Scientist: What is the target here, and where does the binder sit? These are the two sequences.
Target: MTKDSAAKKFLFSIDPMGAVRTTRRQQYVDERAIRYRDYKLIIAHSALDQMRGTAKLTTALALKIVFIMPIPASWSKKKRWDALDKPHTSTPDLDNLIKGCTDALNKVVWLDDKQIVSVEATKVYGFEPRIELYVTELRGQTG
Starting minibinder, 88 residues: SYELNAQSNKREAVVLDYFLKNSDPEDEVFDEIREKIEDAIELAEYQLEMAEEEEETEETIKAKKQLRKVIKEFKKLLKEYEEKKAAQ

Here is the predicted structure of the unmutated complex.
């Protein structure tokens, strides 16, 4: 029998953003590309701080990610309360959210994204937009 | 926009400084800090070149001043990287 380690928890207090793909030229001028670059910097900085000097992870990894999406301020008070914790079924796509998050953490929390062997991800509404990330090392699967 | 670029560049300087001070020079990922600093310089110099080609306004004058400042900061970080690497 193998024994997984306890999950390491990361919290990023930021509106979750989907990965943005642009040409090299657009990276310098496209406002979405600039915001995405800044988004990744914020996450990487916070993640390095939350590592508290521990070594980057080298094992196979299982991720659980909860994206807490902002509830539109334009919605009525009732509609906003009804949306709390409900599935978020609008843009950005969940796969783009996962890519944006893992791109930011590559070589910050772990050495290489290829270590990620499973991902469980959920996208819901909430009043406090954030990313909750749980990283579990699968030590019995790697030597 | 020039203001978005300025915000992003300032944050990148802060983040690169943090990584430089909080990473072990013997760590295999430490060498990537050099590349990130060089990429930041290239991006900021490109932004400066574009701003220099535009008609002078209060906005472009401010943008060029901010870009020159952050480029100096990135070059200082590159020197600090080289000093840490040499002392390894």
């Amino acid at each position: 029998m193998t024994k997984d380690s306890a999950a390491k928890k990361f919290l990023f207090s930021i509106d979750p953003m989907g990965a943005v793909r642009t040409t090299r030229r657009q990276q310098y001028v496209d406002e979405r590309a600039i915001r995405y670059r800044d988004y990744k910097l914020i996450i990487a900085h916070s993640a390095l701080d939350q590592m508290r000097g521990t070594a980057k992870l080298t094992t196979a990894l299982a991720l659980k990610i909860v994206f807490i999406m902002p509830i539109p301020a334009s919605w009525s008070k009732k509609k906003r309360w009804d949306a709390l914790d409900k599935p978020h079924t609008s843009t950005p796509d969940l796969d783009n959210l996962i890519k944006g998050c893992t791109d930011a953490l590559n070589k910050v929390v772990w050495l290489d994204d290829k270590q990620i062997v499973s991902v469980e991800a959920t996208k819901v509404y909430g009043f406090e937009p954030r990313i909750e990330l749980y990283v579990t090392e699968l030590r019995g699967q790697t030597g | 926009s020039y203001e978005l670029n300025a915000q992003s560049n300032k944050r990148e300087a802060v983040v690169l400084d943090y990584f430089l001070k909080n990473s072990d020079p013997e760590d295999e990922v430490f060498d990537e800090i050099r590349e990130k600093i060089e990429d930041a310089i290239e991006l900021a110099e490109y932004q400066l070149e574009m701003a220099e080609e535009e008609e002078e306004t209060e906005e472009t004058i401010k943008a060029k001043k901010q870009l020159r400042k952050v480029i100096k900061e990135f070059k200082k970080l590159l020197k600090e990287y080289e000093e840490k690497k040499a002392a390894q």

Colleague: The target is a RusA family crossover junction endodeoxyribonuclease from unclassified Brevibacillus, and the sequence may be one domain of it. Enzymes of this family cut four-way DNA junctions. Everything said here about binding, poses and outcomes alike, comes from computed structure predictions, not from measurement.

The modelled site combines target helices, with R24, Y28, R37, D38, L41 and H45 among the contacts, and loops carrying K56, K107, V108, L111 and D112. It is rich in positive charge, with a greasy strip along L41, A44 and L48. The binder meets it with two helices and the loop between them. In helix 1, the binder's R11 pairs with the target's D38, its E12 with R37, and its F19 lies against A44, L48 and V108. In helix 2, the binder's E32 pairs with K107 and its E42 with R24.

Scientist: Take the starting design as the template. What happens with R11D plus V15L, both in helix 1?

Colleague: This double mutant is a predicted loss, so the template stays. In the template, R11 forms a salt bridge with the target's D38 and lies along L41 and I42, while V15 touches L41 and H45. With both substitutions, the model finds no placement it can trust. Aspartate would set a negative charge near D38, which probably hurts, but the pair doesn't show how much V15L contributes.

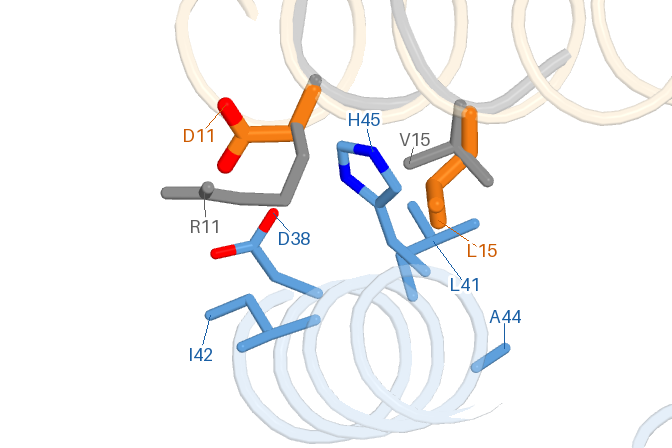
R11D and V15L near target residues D38, L41 and H45, with the old side chains in gray, the new ones in orange and the target's residues in blue. These views use one predicted model apiece and draw its polar contacts as dashes; the text follows the consensus of the predictions, so the two can differ.

Scientist: And V29Q, at the start of helix 2?

Colleague: A large predicted loss; the template is unchanged. V29 rests against the target's K56, and the mutant has no reliable pose in which to see what Q29 would touch. Glutamine is polar where valine is greasy, yet that one contact hardly accounts for so big a drop.

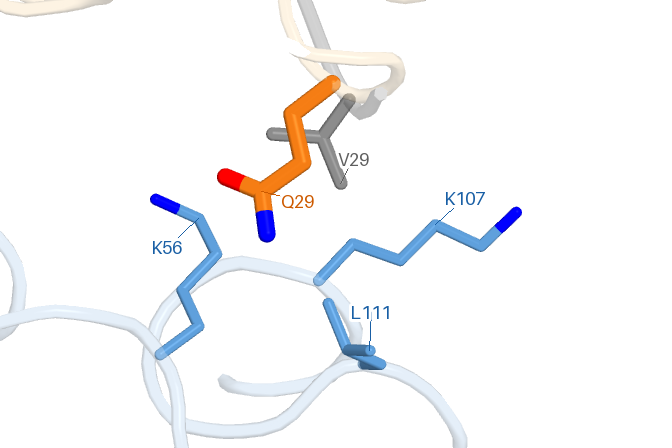
V29Q near target residues K56, K107 and L111.

Scientist: Next is E12Y, in the middle of helix 1.

Colleague: It falls far behind in the prediction, and the template holds. E12 makes a salt bridge with the target's R37 and also touches L41. Tyrosine has no negative charge to offer R37, which is a likely reason for the loss, though the mutant's own pose is too uncertain to read.

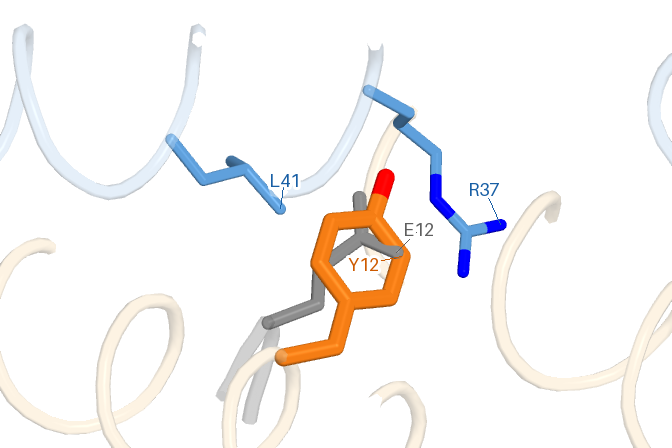
E12Y near target residues R37 and L41.

Scientist: What about L4M together with S8G, near the start of helix 1?

Colleague: Far behind again, so neither substitution is kept. L4 sits on the target's E31 and I34, and S8 hydrogen-bonds to R37. Glycine has no side chain to replace that bond, which may be part of the problem. Since the two changes were made together and the pose is unsettled, the blame can't be divided.

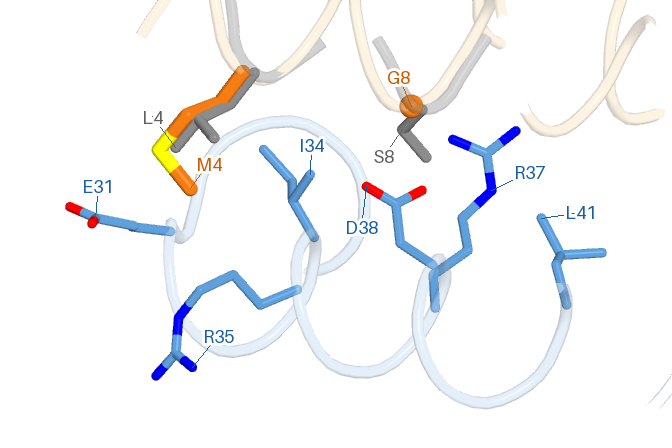
L4M and S8G near target residues I34, R37 and D38.

Scientist: Now F19M, late in helix 1, combined with V29Q.

Colleague: This one is a predicted gain, and the double mutant becomes the template. The whole pose shifts. F19 had lain against the target's A44, L48 and V108; M19 lies against K107 instead. Q29 now hydrogen-bonds to D112, a polar partner that suits glutamine. Elsewhere, S8 trades its bond to R37 for one to D38, and R11 and V14 both reach H45.

V29Q alone was a large loss, so its value seems to depend on the company it keeps. F19M alone is untested, so the gain belongs to the pair.

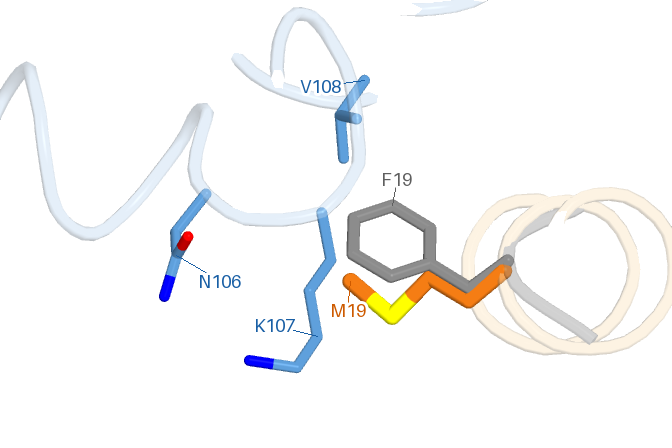
F19M near target residues N106, K107 and V108, with the old binder laid onto the new pose.

Scientist: On that new template, how does L4I do?

Colleague: It comes out ahead in the prediction and is carried forward. After the shift, L4 has only a slight contact with the target's D38, whereas I4 rests firmly against it. Leucine and isoleucine are equally greasy and the same size, so the difference is presumably one of shape and fit.

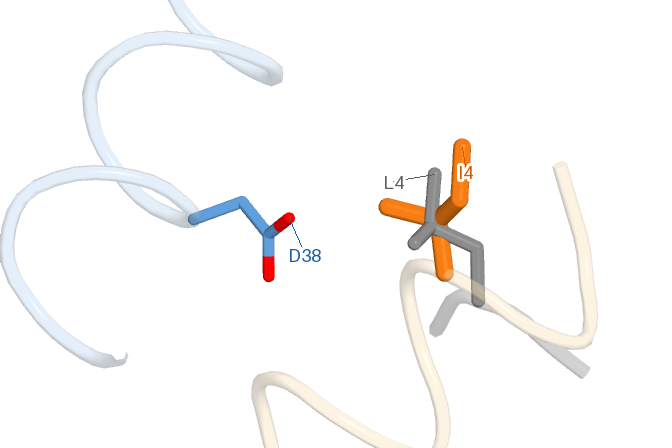
L4I near target residue D38.

Scientist: Then E35Y, in helix 2?

Colleague: A predicted loss, and the template stays put. E35 forms a salt bridge with the target's R24. Y35 finds no lasting contact with the target at all. The simplest inference is that an uncharged ring can't replace the glutamate's charge opposite an arginine.

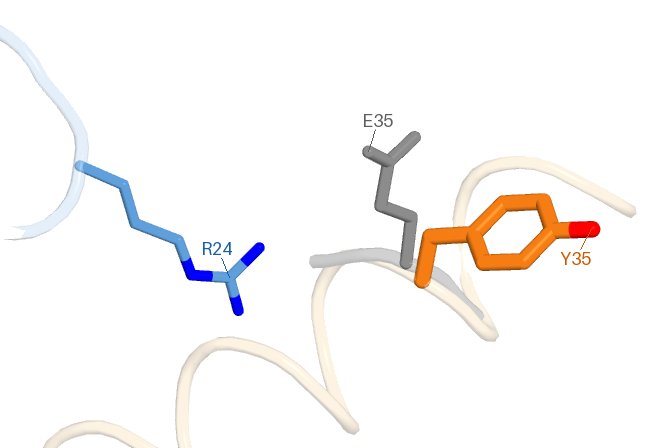
E35Y near target residue R24.

Scientist: S23Y is in the loop between the two helices. What does it do?

Colleague: It's a predicted gain, and Y23 joins the template. S23 only grazes the target's K56. Y23 spreads over K56, K107 and L111, and its side chain hydrogen-bonds to the backbone of K107 and L111. A large aromatic residue with a polar hydroxyl can plausibly do both jobs, where serine is too small to cover the same ground. The cost is V15's contact with H45.

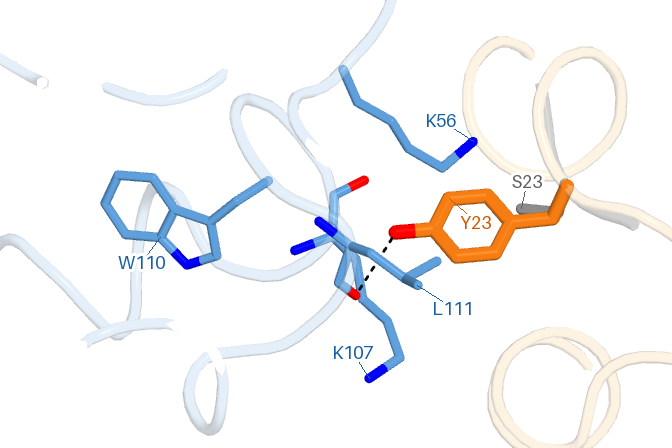
S23Y near target residues K56, K107 and L111.

Scientist: How about Y2F, at the very start of the binder?

Colleague: The prediction barely moves, so the template keeps Y2. Neither the tyrosine nor the phenylalanine holds any steady contact with the target. Losing a hydroxyl there would be expected to matter little.

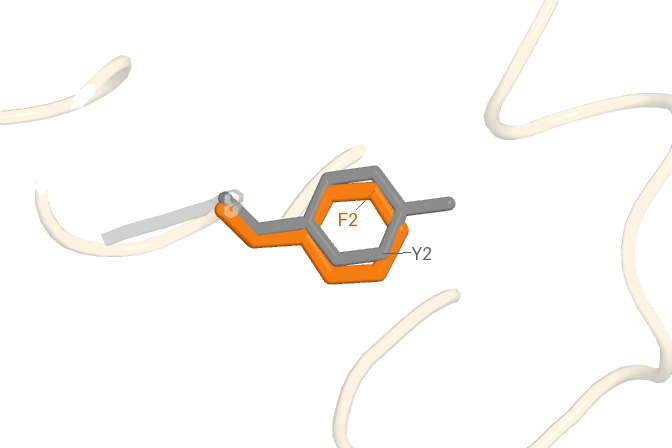
Y2F, with no target residue close enough to be drawn.

Scientist: Now a pair: Y23R in the loop and D39L in helix 2.

Colleague: A large predicted loss; both are dropped. Y23 is the residue covering the target's K56, K107 and L111, and D39 forms a salt bridge with R24. Arginine would bring positive charge towards two lysines, and leucine can't pair with R24, so either change could plausibly hurt. The mutant has no dependable pose, and nothing here separates the two effects.

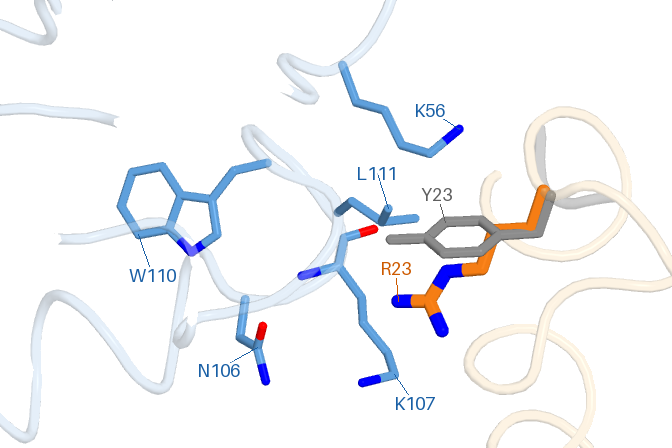
Y23R near target residues K56, K107 and L111.

Scientist: Back to helix 1 for R11L.

Colleague: It lands far behind the template, which is kept. R11 now touches the target's L41, I42 and H45 as well as pairing with D38. Leucine could suit the greasy neighbours but has no charge for D38, and that is the likely weakness. No trustworthy pose emerges to show what L11 would do.

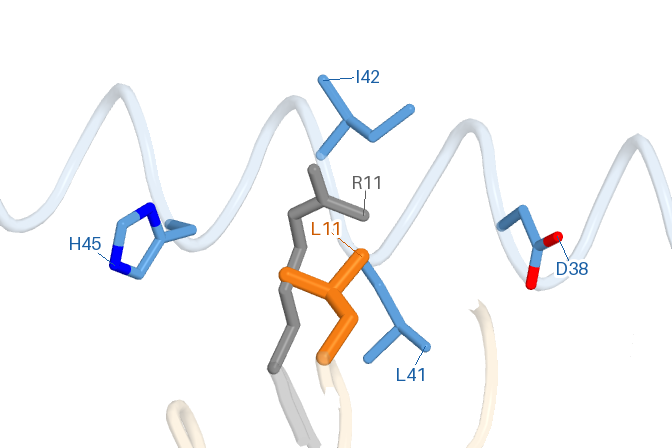
R11L near target residues D38, L41, I42 and H45.

Scientist: What about E32K with Q47M, both in helix 2?

Colleague: A predicted loss, so the template stands. E32 forms a salt bridge with the target's K107, although it also sits near D112, which carries the same charge. K32 still touches K107, but as one positive charge beside another, which probably outweighs any relief at D112. Q29 picks up a hydrogen bond to K107. Residue 47 only brushes R37 in either form, so the contacts point towards E32K, though the pair doesn't prove it.

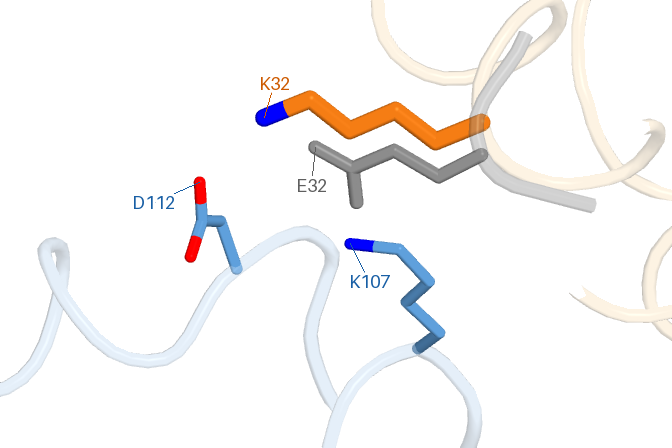
E32K near target residues K107 and D112.

Scientist: And R11T, at the arginine discussed a moment ago?

Colleague: Again a large predicted loss, with the template unchanged. Threonine is polar but uncharged, and much shorter than arginine. It can't form the salt bridge with the target's D38, and it probably can't cover L41, I42 and H45 as well either. As with leucine, the predicted pose is too unsure to show new contacts.

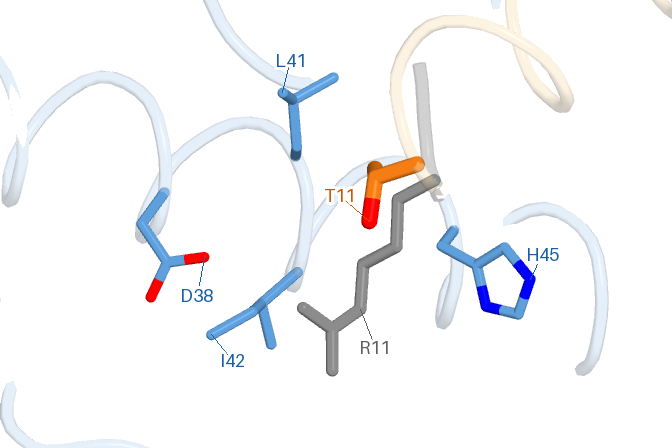
R11T near target residues D38, L41, I42 and H45.

Scientist: N9W, also in helix 1?

Colleague: Far behind in the prediction, and not kept. N9 hydrogen-bonds to the target's R37, while W9 settles on nothing. The damage spreads: I4 loses its contact with D38 and R11 loses its salt bridge there, with only V15 regaining H45. The tryptophan may simply be too bulky for this spot.

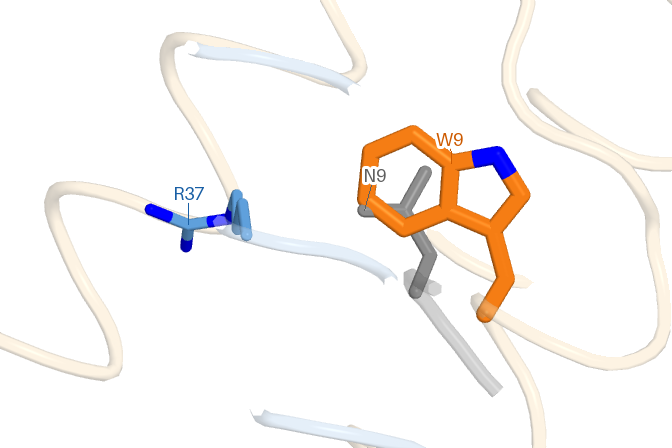
N9W near target residue R37.

Scientist: E42D, in helix 2, keeps the charge but shortens the side chain. Does that matter?

Colleague: Hardly: the mutant is level with the template, which therefore keeps E42. Both residues form a salt bridge with the target's R24. E42 also touches and hydrogen-bonds to Y28, and D42 loses that, perhaps because it is shorter. The shared charge pairing may be why the prediction holds steady.

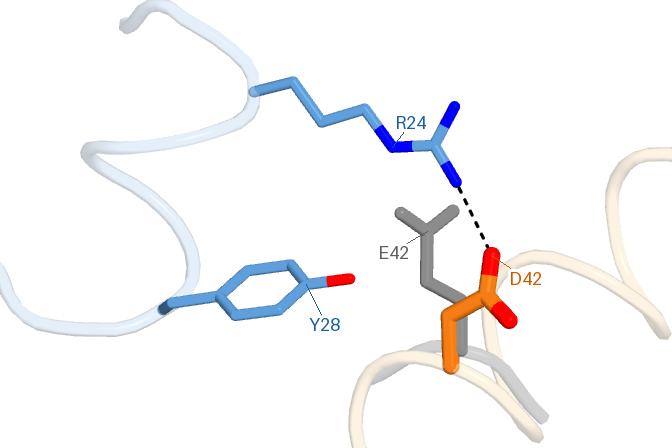
E42D near target residues R24 and Y28.

Scientist: And K36E with Y46V, both in helix 2?

Colleague: This pair is a predicted gain and becomes the template. K36 lies against the target's K107, like charge beside like; E36 forms a salt bridge with it instead, which probably helps. Y46 touches Y28 and V29, and the smaller V46 keeps only Y28. V15 regains H45, while Y23 loses its bond to the backbone of L111 and Q29 its contact with that residue. The charge swap is the easier change to explain, but the credit stays with the pair.

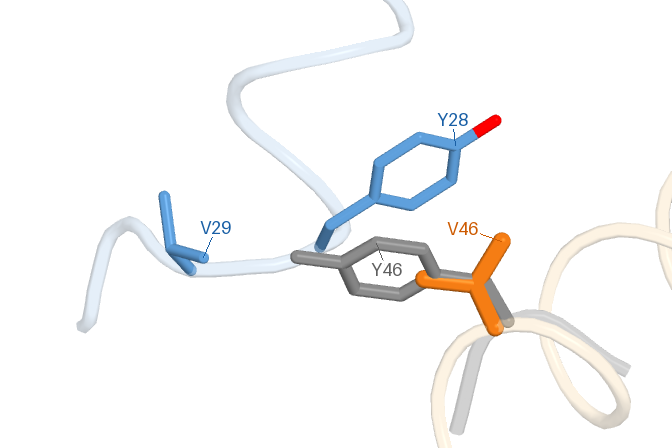
Y46V near target residues Y28 and V29.

Scientist: So which design ends up best overall?

Colleague: That double mutant does. It carries L4I, F19M, S23Y, V29Q, K36E and Y46V, and it is predicted to be far better than the starting design, with a confidently modelled interface.
Final design: SYEINAQSNKREAVVLDYMLKNYDPEDEQFDEIREEIEDAIELAEVQLEMAEEEEETEETIKAKKQLRKVIKEFKKLLKEYEEKKAAQ

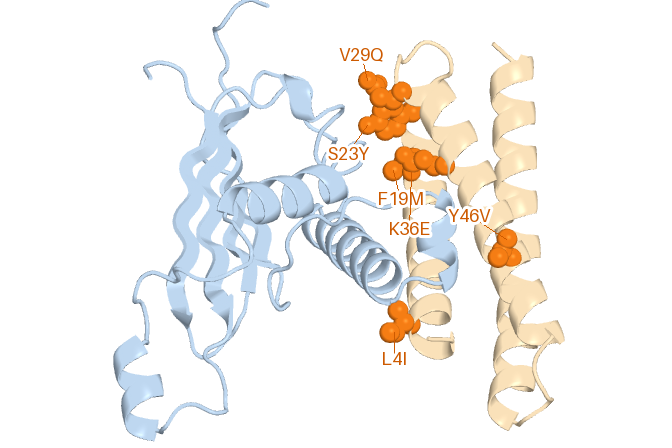
The whole final complex, with the target in pale blue, the binder in pale orange and the side chains that differ from the start as orange spheres.

Scientist: What does this target want from a binder, then?

Colleague: Above all, the predictions favor charges that answer its own. In helix 1, position 11 wants arginine for the target's D38: leucine and threonine each bring a large loss, and aspartate also loses, though alongside V15L. Position 12 wants glutamate for R37. In helix 2, acids at 32 and 36 suit K107, although both positions were tested only in pairs. Acids at 39 and 42 face R24, and at 42 aspartate does about as well as glutamate. E35Y costs something too, even though E35 is not among the final contacts.

Size comes next. Loop position 23 favors tyrosine, which covers K56, K107 and L111. Position 4 favors isoleucine over leucine, while position 9 favors a small polar asparagine that can reach R37.

Some lessons stay tied to their partners. Glutamine at 29 pays off only in the company of methionine at 19, and valine at 46 was never tried without K36E.

What to avoid, on these predictions, is removing a charge that pairs with the target, placing like charges together, or forcing a bulky ring into position 9. Position 2 touches nothing, so a change as mild as Y2F is expected to matter little.